Target, a B12-binding domain-containing protein from Pseudonocardiaceae: AGPAPDGPTGRHGGRGLRLPDAAPRVRGLGRAALALDPVALDAVLADSIAAVGVAATWDEVARPVLVAIAERWERTATGVETEHLLSECLLRAFHRVVDATTVTRPARPVLLAAVPDEVHTLPLAALAAVLAERGIGARPLASLPEASLRAAVDRTGPAAVFLWAHAPGPHLVGLFADLPRPRPGCRWIVGGPGWAGQDLPADVRRCGSLDDAADQVERAGTG

Starting nanobody, numbered sequentially: QVQLVESGGGLVQAGGSLRLSCAASGSTSVILYMGWYRQAPGKERELVAAIQIRSGATYYADSVKGRFTISRDNAKNTVYLQMNSLKPEDTAVYYCAAALNYESEPYWGQGTQVTVSS

A model of the two together, with the target as the first chain:
Amino acid sequence: AGPAPDGPTGRHGGRGLRLPDAAPRVRGLGRAALALDPVALDAVLADSIAAVGVAATWDEVARPVLVAIAERWERTATGVETEHLLSECLLRAFHRVVDATTVTRPARPVLLAAVPDEVHTLPLAALAAVLAERGIGARPLASLPEASLRAAVDRTGPAAVFLWAHAPGPHLVGLFADLPRPRPGCRWIVGGPGWAGQDLPADVRRCGSLDDAADQVERAGTG
Amino acid sequence: QVQLVESGGGLVQAGGSLRLSCAASGSTSVILYMGWYRQAPGKERELVAAIQIRSGATYYADSVKGRFTISRDNAKNTVYLQMNSLKPEDTAVYYCAAALNYESEPYWGQGTQVTVSS
């Protein structure tokens, strides 16, 4: 990591983000976020994605800044607007990757969804962008009620379905007992901490990172 | 980035009570939920109870609903599991877990044994 000096990144009343020993790109994104500067945010994100790709940008640049913003919010009761703007810029950056990339349209689609009541769909956009970098087209469907997920699977016969969940809840219990098993088989992949301790069929794959999720999708023969 | 330390396990007769505690340290301000999981010998780890930090919303497995209560002391970054009317089938290692915002895996404690004798 670069040896840039550690200093305050805030420009609003002297309360900055806590990013000790952060690389220059991380600190630059943090400064742009606190300044509420979407042009600077877009530029830092685009540069990072070009240099190290979507997965590394998400894991090493965006998430540390999002965490720092959340910690500042808890400390100061301010800054939800900072998180919202950064999230919008991240979504835009990921969509730009998908739009700029020529992807193979497989005969059987890849569906990306979040479980019911999941409001944070940024991981789905990030995964779609990682898949696009690998030449794989995906269909992000946001959060879906169980019946809607079943209908999408029945209608499209997908090669893979990725399901994101942050938190456990009653709607995860028995979910796979009611979901279709199309022929040829569909690779079911789950991500997010909400799936911990859930009784999952042996053919459902757990993943711990964007790259792991993308690897599992690729193994479904869509790539 | 988060360490979790469980305490409060032990041996108790059926019908008795225990209170488990889990103290969190590190990046605790970004925890989305904390929960208790258990694993009996030869079985998979299963969710017992969880609490969403900001909303206070709770979730309980059907097997413990009405008998166990999860709660949190935000000032101490500690969650508790009050276990009442214990049954021999509650015997397991109980693990505390925390899920942080923007992380795809929870952090786990090392576990505390609960043994319920008949």

Every structure and outcome here is a computed prediction, with no laboratory measurement of binding behind it.

## Mutant 1: P106S

What happens when the nanobody's CDR3 takes the mutation P106S?

Prediction: The mutation is predicted to strongly destabilize the complex, so the starting design remains the reference. The binder's Pro106 rests against target Pro193 and Ala196, whereas the serine mutant cannot be placed reliably on the target. Proline offers a nonpolar ring and restrains the backbone, and a small, polar serine probably replaces neither function.

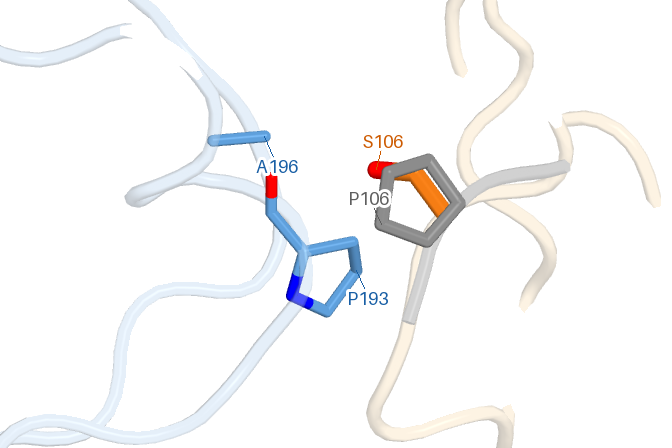
P106S near target Pro193 and Ala196, with the old side chain gray, the new one orange and target residues blue. Throughout, dashed lines are the polar contacts of just the one model drawn; the text counts only contacts that most of the models share.

## Mutant 2: N101L

How does N101L, also in CDR3, affect the complex?

Prediction: A large stabilization is predicted, and this mutant becomes the reference. The binder's Asn101 only grazes target Val67 and His166, while leucine settles against target His120. Next door, binder Tyr102 gives up a hydrogen bond to target Glu83 and gains contact with His120, Leu122 and Pro123; binder Ser104 leaves target Trp164. A hydrophobic side chain seems to suit this site, perhaps partly by seating Tyr102 better.

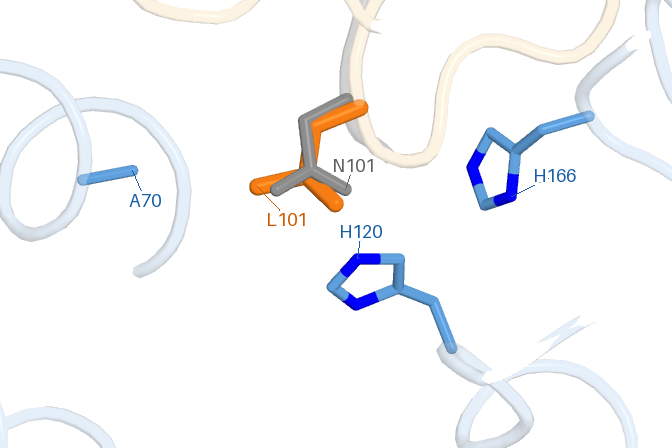
N101L with target Ala70, His120 and His166.

## Mutant 3: S29T and P106W

What follows from pairing S29T in CDR1 with P106W in CDR3?

Prediction: The pair is predicted to destabilize the complex severely and is dropped. In the reference, binder Ser29 touches target Glu74, and binder Pro106 lies on target Pro193 and Ala196. The mutant yields no dependable binding geometry. Losing the proline is a plausible cause, given P106S, but threonine's share is unknown.

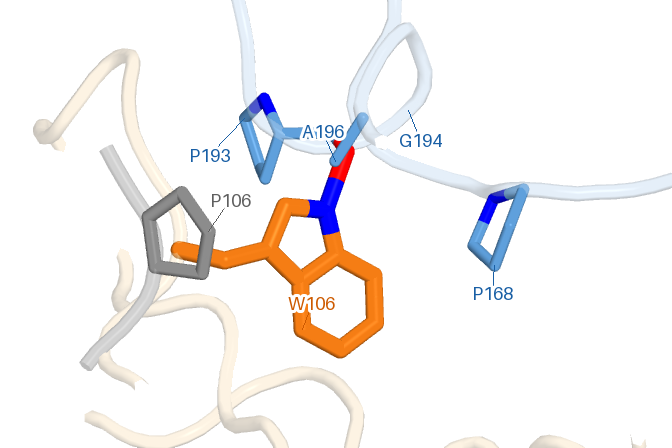
P106W with target Pro168, Pro193, Gly194 and Ala196.

## Mutant 4: V30H and E103F

How does the nanobody fare with V30H in CDR1 and E103F in CDR3?

Prediction: Strong destabilization is expected, and the reference stands. Binder Glu103 forms a salt bridge with target Arg63; phenylalanine cannot, and lies against target Val67 instead. At binder position 30, histidine keeps valine's contact with target Ala70 but loses Val67. CDR1 picks up contacts with target Ala70 and Glu71, while binder Tyr102 loses target His120. The broken charge pair may be costly, though neither mutation is tested alone.

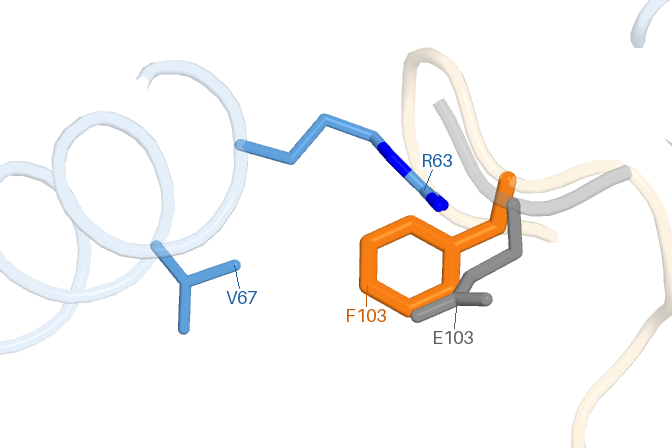
E103F with target Arg63 and Val67.

## Mutant 5: Y59H and P106Y

What is the effect of Y59H in CDR2 together with P106Y in CDR3?

Prediction: This combination is predicted to greatly destabilize the complex and is set aside. Binder His59 retains tyrosine's contacts with target Gly169 and Pro170 and adds Pro168. Binder Tyr106 still meets target Pro193 and Ala196, and framework Tyr37 gains a hydrogen bond to that alanine's backbone. These contacts do not explain the loss, although proline's hold on the loop's shape could matter.

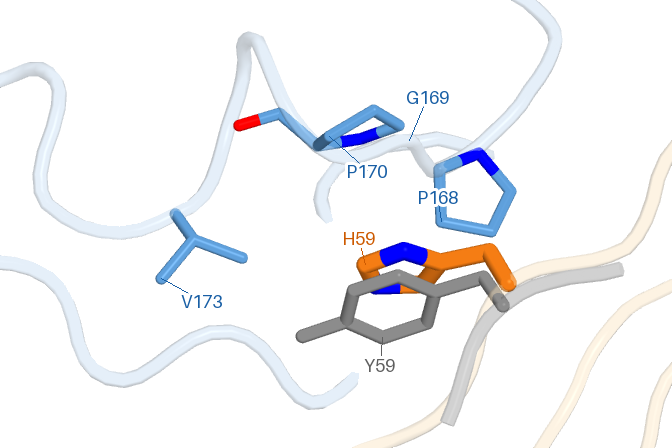
Y59H with target Pro168, Gly169, Pro170 and Val173.

## Mutant 6: L101R

What does L101R do at this CDR3 position?

Prediction: Arginine is predicted to destabilize the complex sharply, so leucine stays. Binder Arg101 still touches target His120, and its backbone hydrogen-bonds to target His166. However, binder Tyr102 loses target His120, Leu122 and Pro123 and regains its bond to Glu83, while binder Ser104 returns to target Trp164. This resembles the arrangement with Asn101, suggesting that strongly polar residues here favor a poorer placement of the loop.

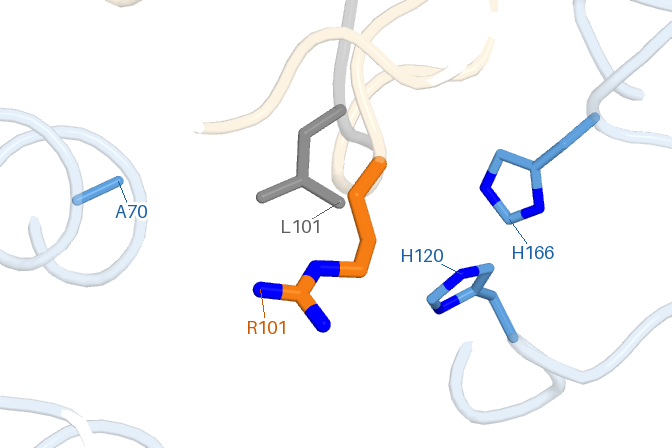
L101R with target Ala70, His120 and His166.

## Mutant 7: Y33V and P106I

What comes of combining Y33V in CDR1 with P106I in CDR3?

Prediction: The complex is predicted to be heavily destabilized, and neither mutation is kept. Binder Val33 contacts target Ala167 and Pro168, as tyrosine does. Binder Ile106 preserves the contacts with target Pro193 and Ala196, and framework Tyr37 again bonds to the latter's backbone. The contacts give no clear cause, but every mutant lacking Pro106 fares badly, hinting that a hydrophobic substitute is not enough.

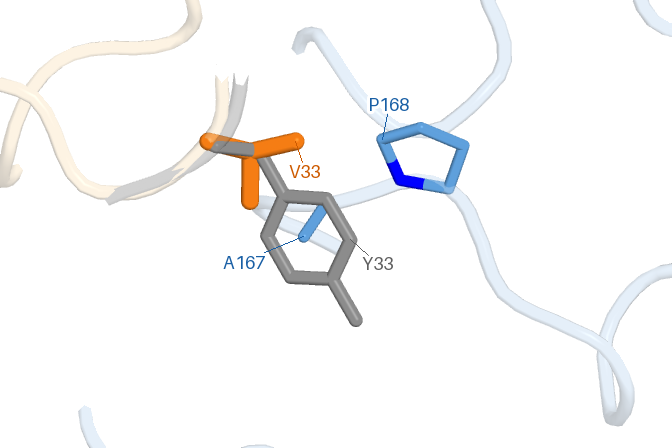
Y33V with target Ala167 and Pro168.

## Mutant 8: E105D

How does the complex respond to E105D in CDR3?

Prediction: Its predicted stability is essentially unchanged, and the reference keeps glutamate. Binder Glu105 merely brushes target Pro193 and Gly208, and the shorter aspartate brushes only Pro193. With the charge preserved and so little contact at stake, side-chain length appears unimportant here.

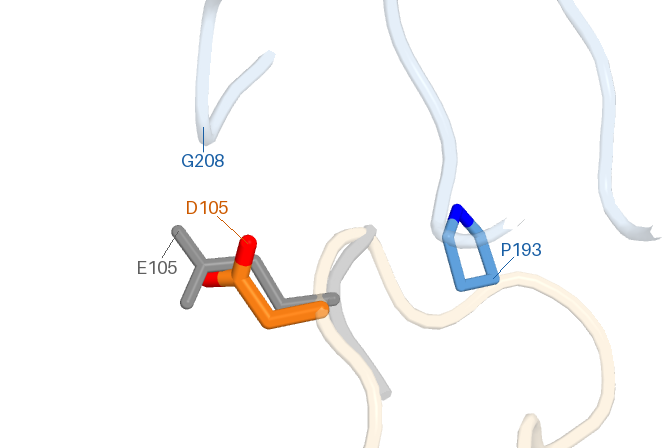
E105D with target Pro193 and Gly208.

## Mutant 9: Y33S and L101Y

What results from Y33S in CDR1 alongside L101Y in CDR3?

Prediction: The pair is predicted to leave stability about where it is, and is not adopted. Binder Tyr101 keeps leucine's contact with target His120, reaches Leu66, Val67 and Ala70, and hydrogen-bonds to Glu83. Meanwhile, binder Ser33 hardly reaches target Ala167 and Pro168, where tyrosine packs, and binder Val30 loses target Val67. Gains and losses may cancel, or both changes may simply be tolerated.

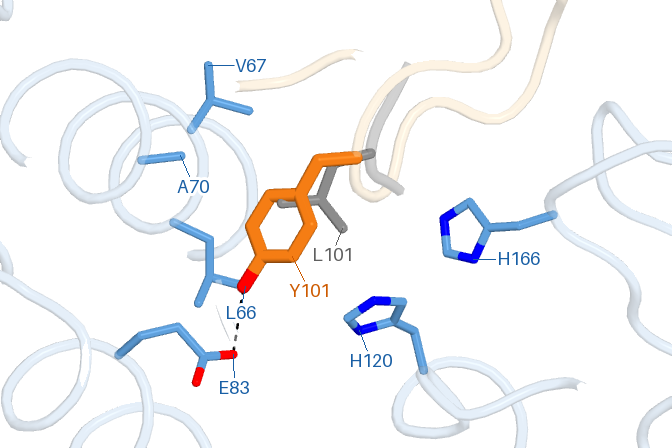
L101Y with target Leu66, Val67, Ala70, Glu83, His120 and His166.

## Mutant 10: S29A and S104H

Where do S29A in CDR1 and S104H in CDR3 take the design?

Prediction: Together they are predicted to stabilize the complex, and both enter the reference. Binder Ser104 hydrogen-bonds to the backbone of target Gly208; histidine trades that bond for packing across Trp164, Gly208, Ser209 and Leu210. Binder Ala29 keeps serine's contact with target Glu74 and adds Glu71, while the backbone of binder Tyr102 bonds to target Arg63. The histidine ring plausibly fills space that serine leaves open, but the credit cannot be divided.

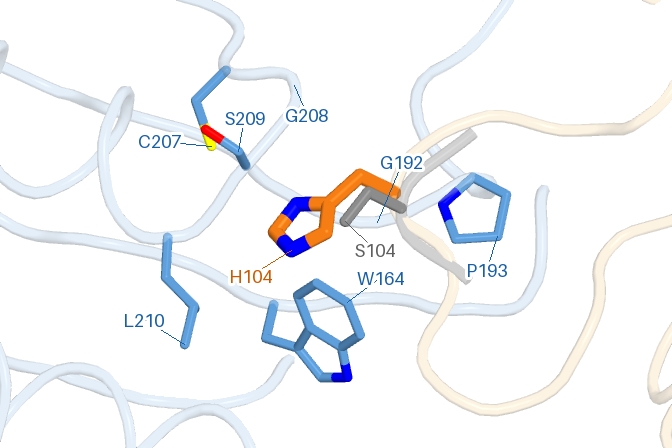
S104H with target Trp164, Gly192, Pro193, Cys207, Gly208, Ser209 and Leu210.

## Mutant 11: Y59V and Y102L

What changes with Y59V in CDR2 and Y102L in CDR3?

Prediction: These mutations are predicted to destabilize the complex, so both tyrosines remain. Binder Tyr102 nestles among target Trp58, Arg63, Leu66, His120, Leu122, Pro123 and His166. Leucine loses the contacts with His120, Leu122 and His166, though its backbone still bonds to His166; the backbone bond to Arg63 disappears. Binder Val59 keeps target Gly169 but swaps Pro170 for Pro168. A broad ring probably fills the pocket around position 102 better, although valine may also contribute to the loss.

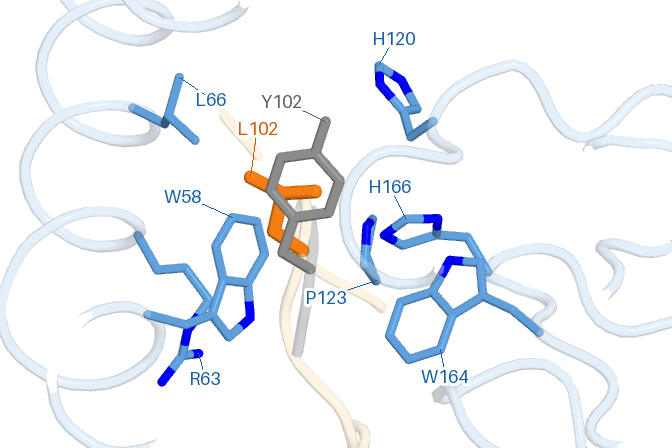
Y102L with target Trp58, Arg63, Leu66, His120, Pro123, Trp164 and His166.

## Mutant 12: Y33N and Y102F

How do Y33N in CDR1 and Y102F in CDR3 compare with the reference?

Prediction: No appreciable change in stability is predicted, and the reference is retained. Binder Phe102 packs against the same target residues as tyrosine, though its backbone no longer bonds to Arg63. Binder Asn33 maintains the contacts with target Ala167 and Pro168, and binder Gln52 now also touches Ala167. This suggests that the ring at 102 matters more than its hydroxyl, and that position 33 need not be aromatic.

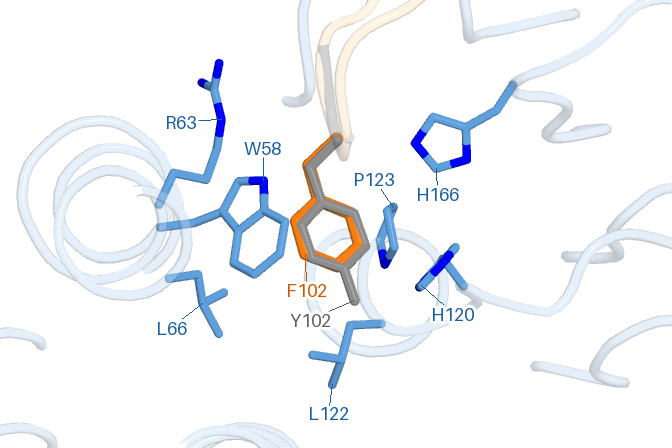
Y102F with target Trp58, Arg63, Leu66, His120, Leu122, Pro123 and His166.

## Mutant 13: Y33S and L101I

What happens when Y33S in CDR1 accompanies L101I in CDR3?

Prediction: Stabilization of the complex is predicted, making this mutant the reference. Binder Ile101 contacts target His120 just as leucine does, and binder Ser33 keeps target Ala167 but releases Pro168. Elsewhere, binder Ser27 meets target Glu71, binder Thr28 hydrogen-bonds to target Glu74, and framework Leu47 reaches target Gln198. Binder Ala29 loses target Glu71, and framework Trp108 loses target Ala196. The benefit may come from a small repositioning of the nanobody, and neither mutation can claim it alone.

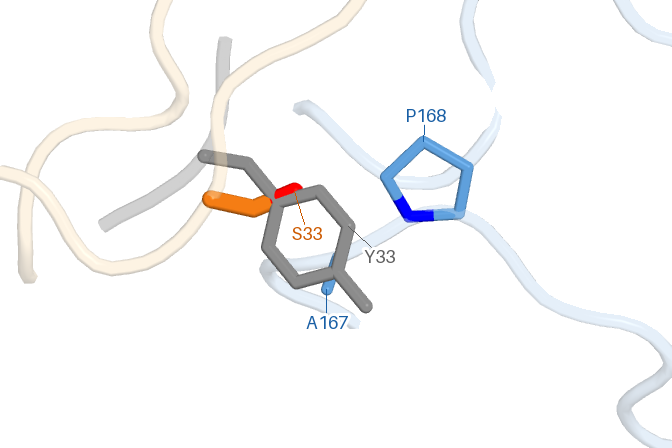
Y33S with target Ala167 and Pro168.

## Mutant 14: S27L and Y102M

What is the outcome of S27L in CDR1 with Y102M in CDR3?

Prediction: The pair is predicted to destabilize the complex drastically and is discarded. In the reference, binder Ser27 hydrogen-bonds to target Glu71, and binder Tyr102 fills its pocket. No trustworthy bound arrangement emerges for the mutant. Leucine's side chain cannot form serine's bond and flexible methionine lacks a ring, so either could be responsible.

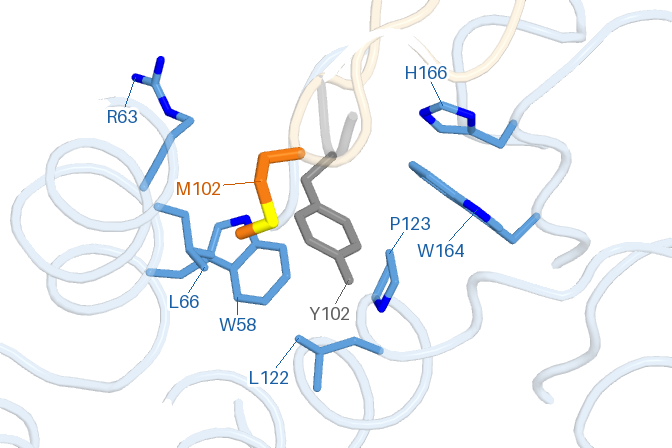
Y102M with target Trp58, Arg63, Leu66, Leu122, Pro123, Trp164 and His166.

## What the target wants

Mutant 13 is the best design overall, carrying S29A, Y33S, N101I and S104H relative to the start. It has a confidently modelled interface and is predicted to form a far more stable complex.

Final nanobody: QVQLVESGGGLVQAGGSLRLSCAASGSTAVILSMGWYRQAPGKERELVAAIQIRSGATYYADSVKGRFTISRDNAKNTVYLQMNSLKPEDTAVYYCAAALIYEHEPYWGQGTQVTVSS

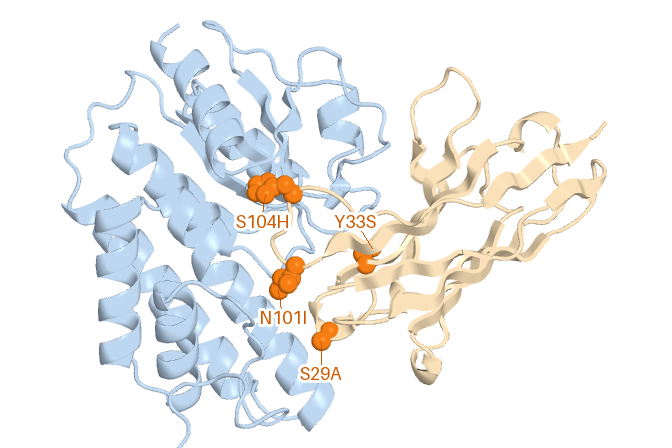
The final complex, with the target pale blue, the binder pale orange and side chains that differ from the start as orange spheres.

The predictions favor an interface centered on CDR3. They prefer leucine or isoleucine at binder position 101 against target His120, an aromatic ring at 102 in the pocket that includes target Trp58, Leu66 and Pro123, and proline at 106 against target Pro193 and Ala196. On evidence from paired mutations, they also favor glutamate at 103 opposite target Arg63 and histidine at 104 beside target Trp164 and Leu210.

Around this core, the best model places small CDR1 residues at 27 to 29 along the target's acidic Glu71 and Glu74, binder Val30 on target Val67, and binder Tyr59 on target Gly169 and Pro170. Binder position 33 appears to accept serine or asparagine, and 105 either acidic residue.

The predictions argue against replacing Pro106 or putting asparagine or arginine at 101 and, less certainly, against removing the ring at 102 or the negative charge at 103.